Side-chain replacements in a nanobody against a CoA-binding domain-containing protein

The target was a bacterial CoA-binding domain-containing protein, possibly a single domain of it.

Target sequence: MKEYTLVMGASENVQRYSNMAVRKLLNYNHKVKAFGNREGEINSVAITKDLIPYTDIDTITLYLNPTNQKPFYDYILGLNPRRVIFNPGTENRELQGKLKNAGIEYEEACTLVLLSINKY

Starting nanobody, numbered sequentially along the chain: QVQLQESGGGLVQPGGSLRLSCAASGDTSSIIRMGWYRQSPGKQRELVATILRSGSTYHVYSVKGRFTISRENAKNAWYLQMNSLKPEDTGVYYCHAEDINLTTSWGQGTQVTVSS

Computed backbone of the complex, before any changes:
């Protein structure tokens, strides 16, 4: 069963919204995987640089700008999540078109706000 | 520690306007999300509007187009401009802040009453 949220653009820097998102997801009892450009750890969640072929990702939440998303289009599509969330500053019509063609839902939203209002 | 103080509530006629203010003191550099909630008697506190440190805003549907959240970083303050007020907007309005550790702080609340 697909249960995990994959945070793409994760960072150990507590000032980054991606770090806050991992911590808030955990506080709301969501299962979390983290991917970023530096290996590390956030509250026992490892940040990997590897494109691991997970089979259990429900949601991908993006903290990568559109330029930095480009190398990961095939990876994101191949994970086949139920949905992809484009956080502020990450909106990408090109990827959204590919998601639509693949039948993958997407929304432009802030993950921190969705959690706060119980709409995650 | 962040402490929050609201002001600007009161009694207003339908169609009128109010501006709520929230002043923050203490460790204000740690605040990552600011906002306003409201509570009517017998109901749970509900989000009205929020603004992120990044500047992104969210307003619930019932107030969109009538209420505007804004902030003034130099004063560690944020505001809720409330226009075209309706009786259903009546309630206690609380400012809130979420910090980098995901800890929430609340003000004491200010009453807004919309009635003729």
């Amino acid at each position: 069963m697909k249960e995990y949220t994959l945070v793409m653009g994760a960072s150990e820097n507590v000032q980054r919204y991606s770090n806050m998102a991992v911590r808030k997801l955990l506080n709301y009892n969501h299962k979390v995987k983290a991917f970023g450009n530096r290996e590390g750890e956030i509250n026992s969640v490892a940040i990997t640089k590897d494109l691991i072929p997970y089979t259990d990702i429900d949601t991908i939440t993006l903290y990568l700008n559109p330029t930095n998303q480009k190398p990961f289009y095939d990876y994101i599509l191949g994970l086949n999540p139920r949905r992809v969330i484009f956080n502020p500053g990450t909106e990408n019509r090109e990827l959204q078109g590919k998601l639509k063609n693949a039948g993958i839902e997407y929304e432009e939203a802030c993950t921190l706000v969705l959690l706060s209002i119980n709409k995650y | 520690q962040v402490q929050l103080q609201e002001s600007g509530g009161g009694l207003v006629q339908p169609g009128g306007s109010l501006r709520l203010s929230c002043a923050a003191s203490g460790d204000t550099s740690s605040i990552i999300r600011m906002g306003w909630y409201r509570q009517s008697p017998g109901k749970q506190r509900e989000l009205v509007a929020t603004i992120l440190r990044s500047g992104s805003t969210y307003h619930v549907y019932s107030v969109k187009g009538r209420f505007t959240i804004s902030r003034e970083n130099a004063k560690n303050a944020w505001y809720l401009q409330m226009n075209s007020l309706k009786p259903e907007d009546t309630g206690v309005y609380y400012c809130h802040a979420e910090d980098i550790n995901l800890t929430t702080s609340w003000g004491q609340g200010t009453q807004v009453t919309v009635s003729s």

Binding was never measured; every structure and outcome described here is a computed prediction.

1. R33G/S56E/I100V was predicted to be strongly unfavorable for binding. In the starting binder, R33 hydrogen-bonded to target S116, S56 grazed target P88, and I100 contacted target V14, Q15 and R23. The variant could not be placed reliably on the target, leaving the cause unresolved. The starting design remained the parent sequence, meaning the best so far.

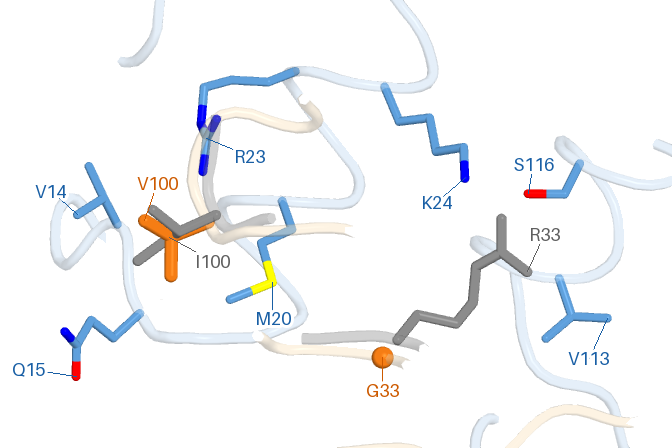
Binder I100V and R33G with target V14, Q15, M20, R23, K24, V113 and S116, showing old side chains in gray, new ones in orange and target residues in blue. Throughout, dashed lines are the polar contacts of just the one model drawn; the discussion ignores those that don't recur across predictions.

2. S56R, in CDR2, greatly impaired predicted binding. Serine had made only glancing contact with target P88, and arginine gave no dependable model of the complex. A long, positive side chain may fit poorly beside this target loop.

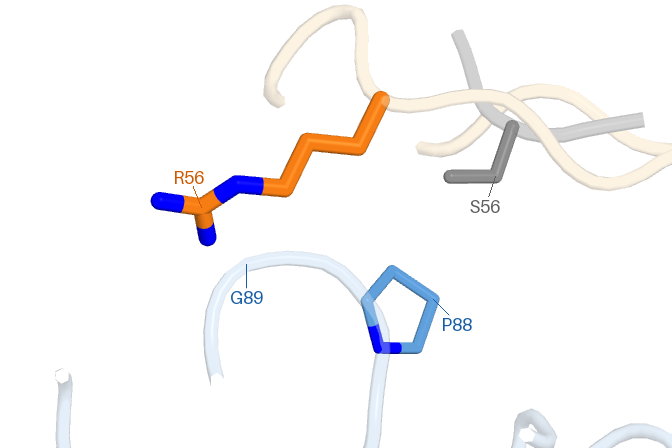
Binder S56R with target P88 and G89.

3. The binder with R33M was expected to bind more avidly than the parent sequence, and replaced it. In CDR1, arginine had bonded to target S116 but held its positive charge near target K24. Methionine instead rested against target L112 and V113. Relieving repulsion and adding nonpolar contact probably outweighed losing both the hydrogen bond and binder Y58's contact with target I117.

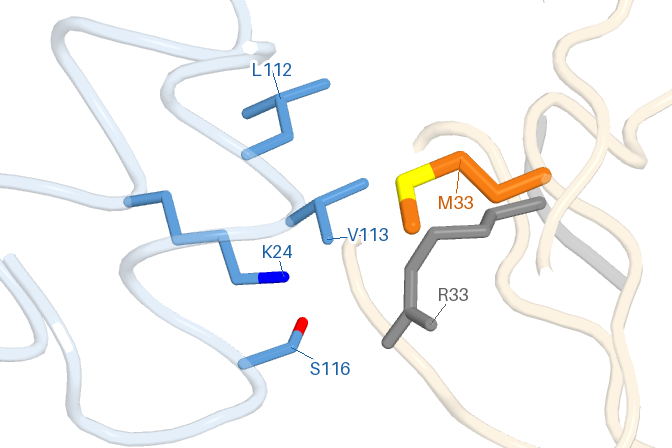
Binder R33M with target K24, L112, V113 and S116.

4. With R53Y/S54D/L102R, the binder was expected to bind far less tightly. Binder R53 had hydrogen-bonded to target Q15, the backbone at binder positions 53 and 54 to target Y17, and binder L102 had lain against target R23 and K24. No reliable complex emerged. Losing the Q15 bonds or putting arginine beside positive residues could have been responsible, but neither was isolated.

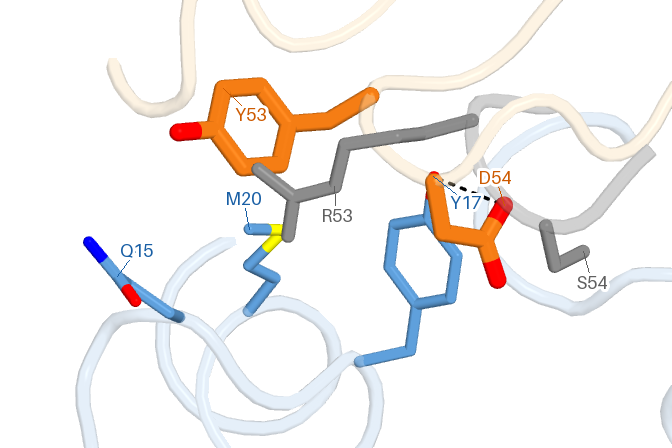
Binder R53Y and S54D with target Q15, Y17 and M20.

5. With Y58H in place, predicted binding stayed about level. Tyrosine in CDR2 had only brushed target V113, whereas histidine settled against it. The closer contact brought no evident benefit, and Y58 was retained.

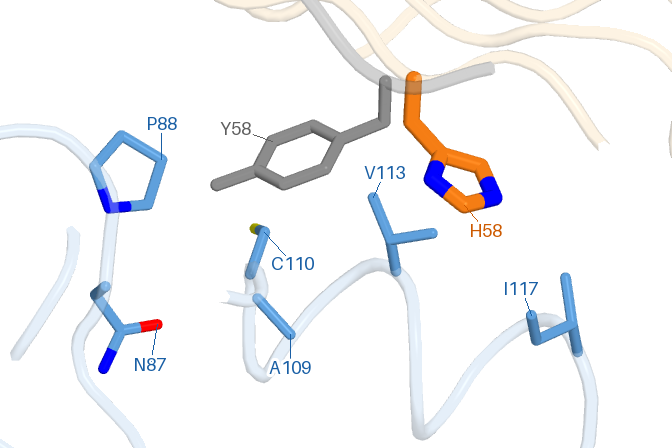
Binder Y58H with target N87, P88, A109, C110, V113 and I117.

6. For the binder carrying L52F/R53N/S54E, modelled association was disfavored relative to the parent sequence. F52 kept leucine's contact with target C110 but not Y17. N53 lost arginine's hydrogen bonds to target Q15 and Y17, although E54 still bonded to Y17. Binder S56 also left target P88. A loosened CDR2 network plausibly explained the decline, though the replacements were not separated.

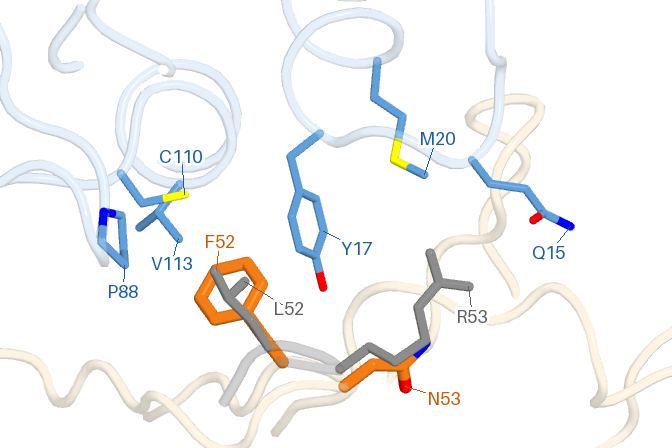
Binder L52F and R53N with target Q15, Y17, M20, P88, C110 and V113.

7. T103R was essentially neutral for predicted binding and was not kept. Neither side chain at this CDR3 position touched the target consistently, which probably left the added charge with little influence.

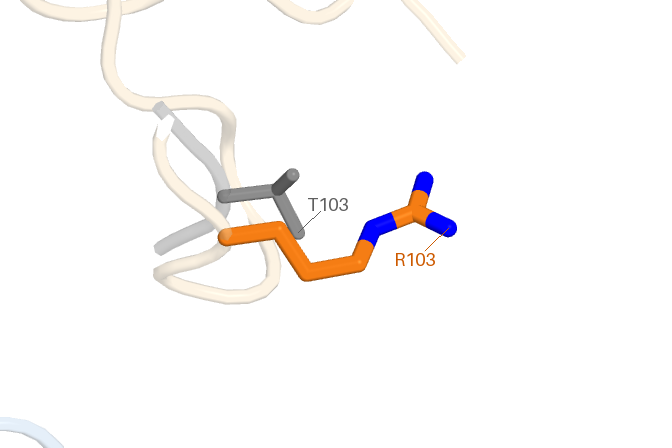
Binder T103R, with no target residue near enough to draw.

8. M33Q impaired computed binding. Methionine's close fit against target L112 and V113 gave way to faint contacts with those residues and target K24 and S116. Glutamine is similar in size and also uncharged, so the comparison suggested that nonpolar character mattered here.

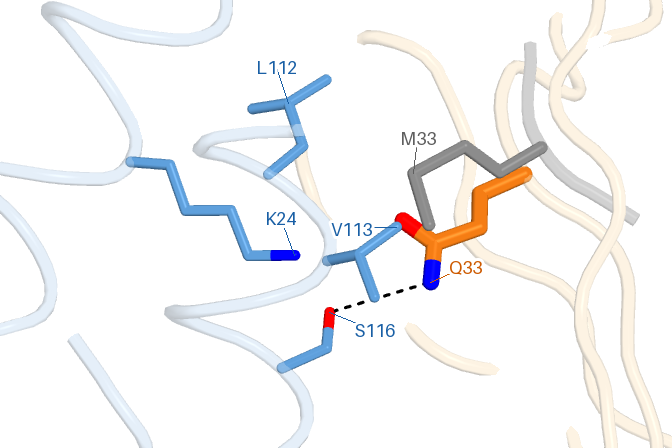
Binder M33Q with target K24, L112, V113 and S116.

9. The binder with S56D/Y58R/I100V was expected to bind about as avidly as the parent sequence, which was retained. D56 stayed against target P88, and R58 traded a light touch on target V113 for a salt bridge with target E91. The shorter V100 lost target V14 and Q15 but kept its M20 contact and its backbone hydrogen bond to target R23. Gains and losses may have cancelled.

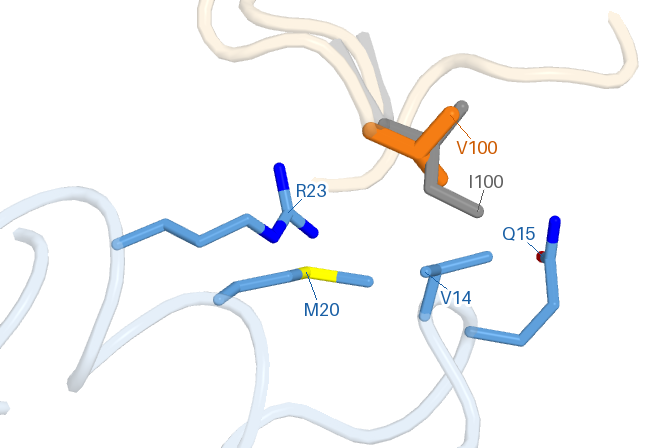
Binder I100V with target V14, Q15, M20 and R23.

10. With I32F/S54F/T104D, the binder was expected to bind about as tightly, and the set was not adopted. F32 lacked isoleucine's backbone hydrogen bond to target Y17 but spread its contact from target M20 to Y17 and L112. F54 preserved serine's interactions with target Y17, and position 104 remained without a stable partner. Binder Y58 gained target I117 while binder I100 lost target V14. The added aromatic surface gave no apparent net advantage.

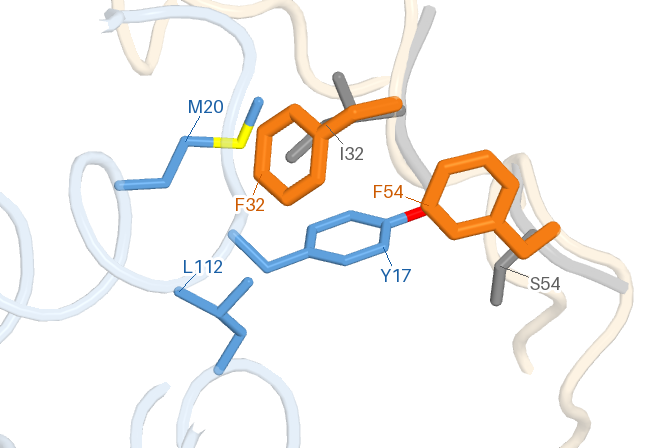
Binder I32F and S54F with target Y17, M20 and L112.

11. With T50R in place, predicted binding fell sharply. Threonine in CDR2 had sat against V113 on a target helix, and the variant had no trustworthy placement. This nonpolar spot probably could not accommodate a large, charged side chain.

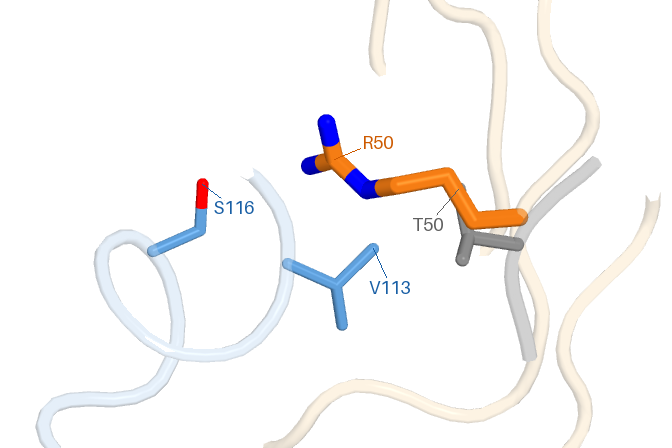
Binder T50R with target V113 and S116.

12. For the binder carrying I32Y, modelled association was strongly favored over the parent sequence, and Y32 was carried forward with M33. Tyrosine gave up the backbone hydrogen bond to target Y17, covered target Y17, M20 and L112, and hydrogen-bonded to target K24. Binder Y58 gained target I117, while binder L52 lost target C110 and binder I100 lost target V14 and Q15. Phenylalanine had made the same ring contacts in trial 10, pointing to the hydroxyl as the useful difference, although that trial included other replacements.

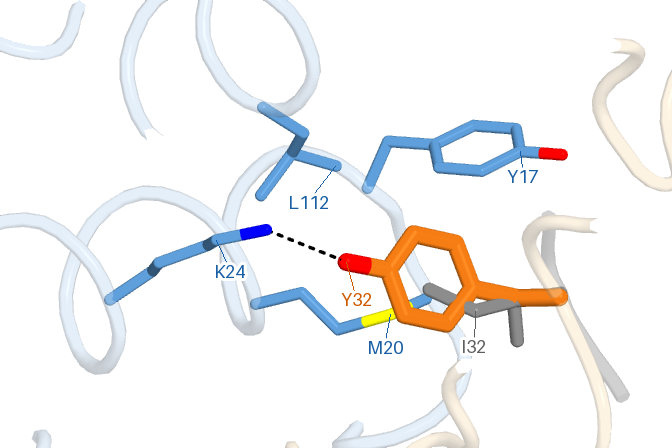
Binder I32Y with target Y17, M20, K24 and L112.

13. L102D was predicted to be strongly unfavorable for binding. Leucine in CDR3 had lain along target R23 and K24. Aspartate lost the R23 contact but gained a salt bridge to target K24 and a hydrogen bond to target N27, while binder E98 newly bonded to target S116. Arginine and lysine have long hydrocarbon stems, and covering these may have been worth more than polar bonds that required stripping water from a carboxylate.

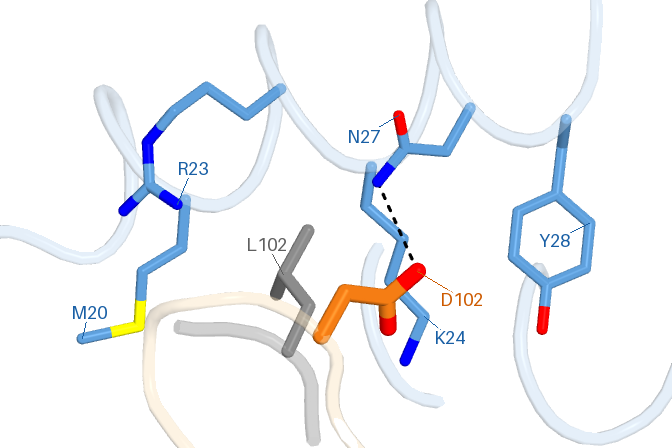
Binder L102D with target M20, R23, K24, N27 and Y28.

14. Y58H, now alongside Y32, hardly moved predicted binding and was not kept. Histidine held tyrosine's contact with target V113 but not I117, and binder T50 lost target V113. These particular contacts therefore seemed dispensable.

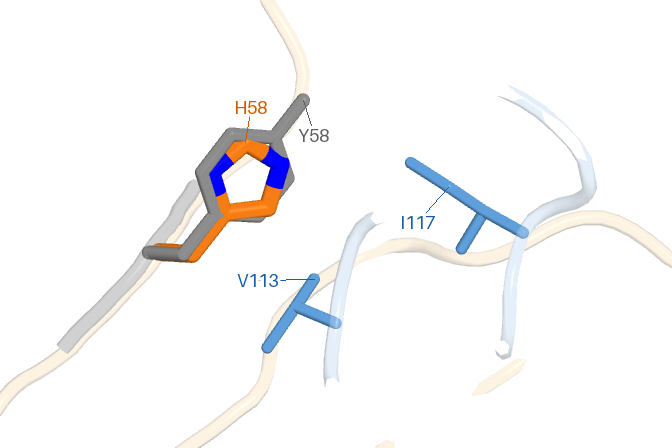
Binder Y58H with target V113 and I117.

15. The binder with L52R/S56A/L102M was expected to bind far less avidly than the parent sequence. R52 added target P88 and C110 to leucine's Y17 contact, A56 stayed on target P88, and M102 exchanged target R23 for M20 while keeping K24. These contacts did not readily explain the drop; burying a charge at binder position 52 was one possibility.

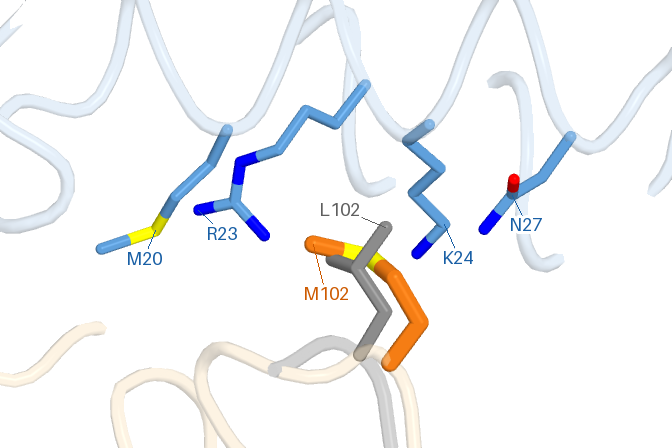
Binder L102M with target M20, R23, K24 and N27.

16. With T50G/D99N/T104N, the binder was expected to bind more tightly, and all three replacements were kept. G50 gave up threonine's contact with target V113, and binder M33 lost target L112 and V113. Binder positions 99 and 104 had no lasting target contact before or after. The contacts did not account for the gain, and no single replacement could be credited.

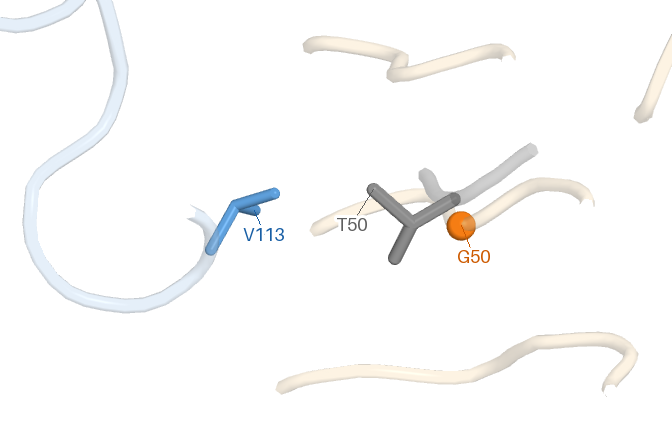
Binder T50G with target V113.

The best design overall carried I32Y/R33M/T50G/D99N/T104N. Its interface was modelled with confidence, and it was predicted to bind far better than the starting nanobody.

Final sequence: QVQLQESGGGLVQPGGSLRLSCAASGDTSSIYMMGWYRQSPGKQRELVAGILRSGSTYHVYSVKGRFTISRENAKNAWYLQMNSLKPEDTGVYYCHAENINLTNSWGQGTQVTVSS

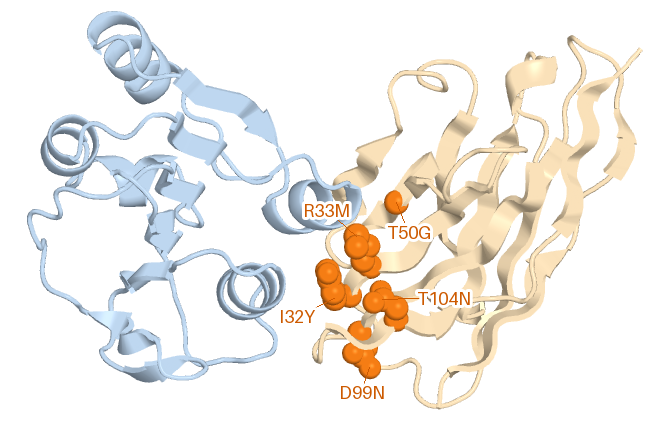
The whole final complex, with the target in pale blue, the binder in pale orange and side chains that differ from the start as orange spheres.

Against this target, the predictions most clearly favored tyrosine at binder position 32, with its ring over target Y17, M20 and L112 and a hydrogen bond to target K24. At binder position 33 they preferred nonpolar methionine to arginine or glutamine, although its direct contacts were absent from the final complex.

In CDR2, the favored binder kept R53 bonded to target Q15, with L52 and the backbone of positions 53 and 54 engaging target Y17. A small S56 met target P88. Binder Y58, which tolerated histidine, covered target V113 and shared I117 with framework L47. In CDR3, acidic E98 paired with target K24, aliphatic I100 met target M20 and bonded through its backbone to target R23, and nonpolar L102 covered target R23 and K24.

The predictions argued against arginine at binder positions 50 and 56, and against aspartate at 102 despite its salt bridge. Sets that replaced binder L52 or R53 also fared worse, which made keeping both the cautious choice, though neither was tested alone.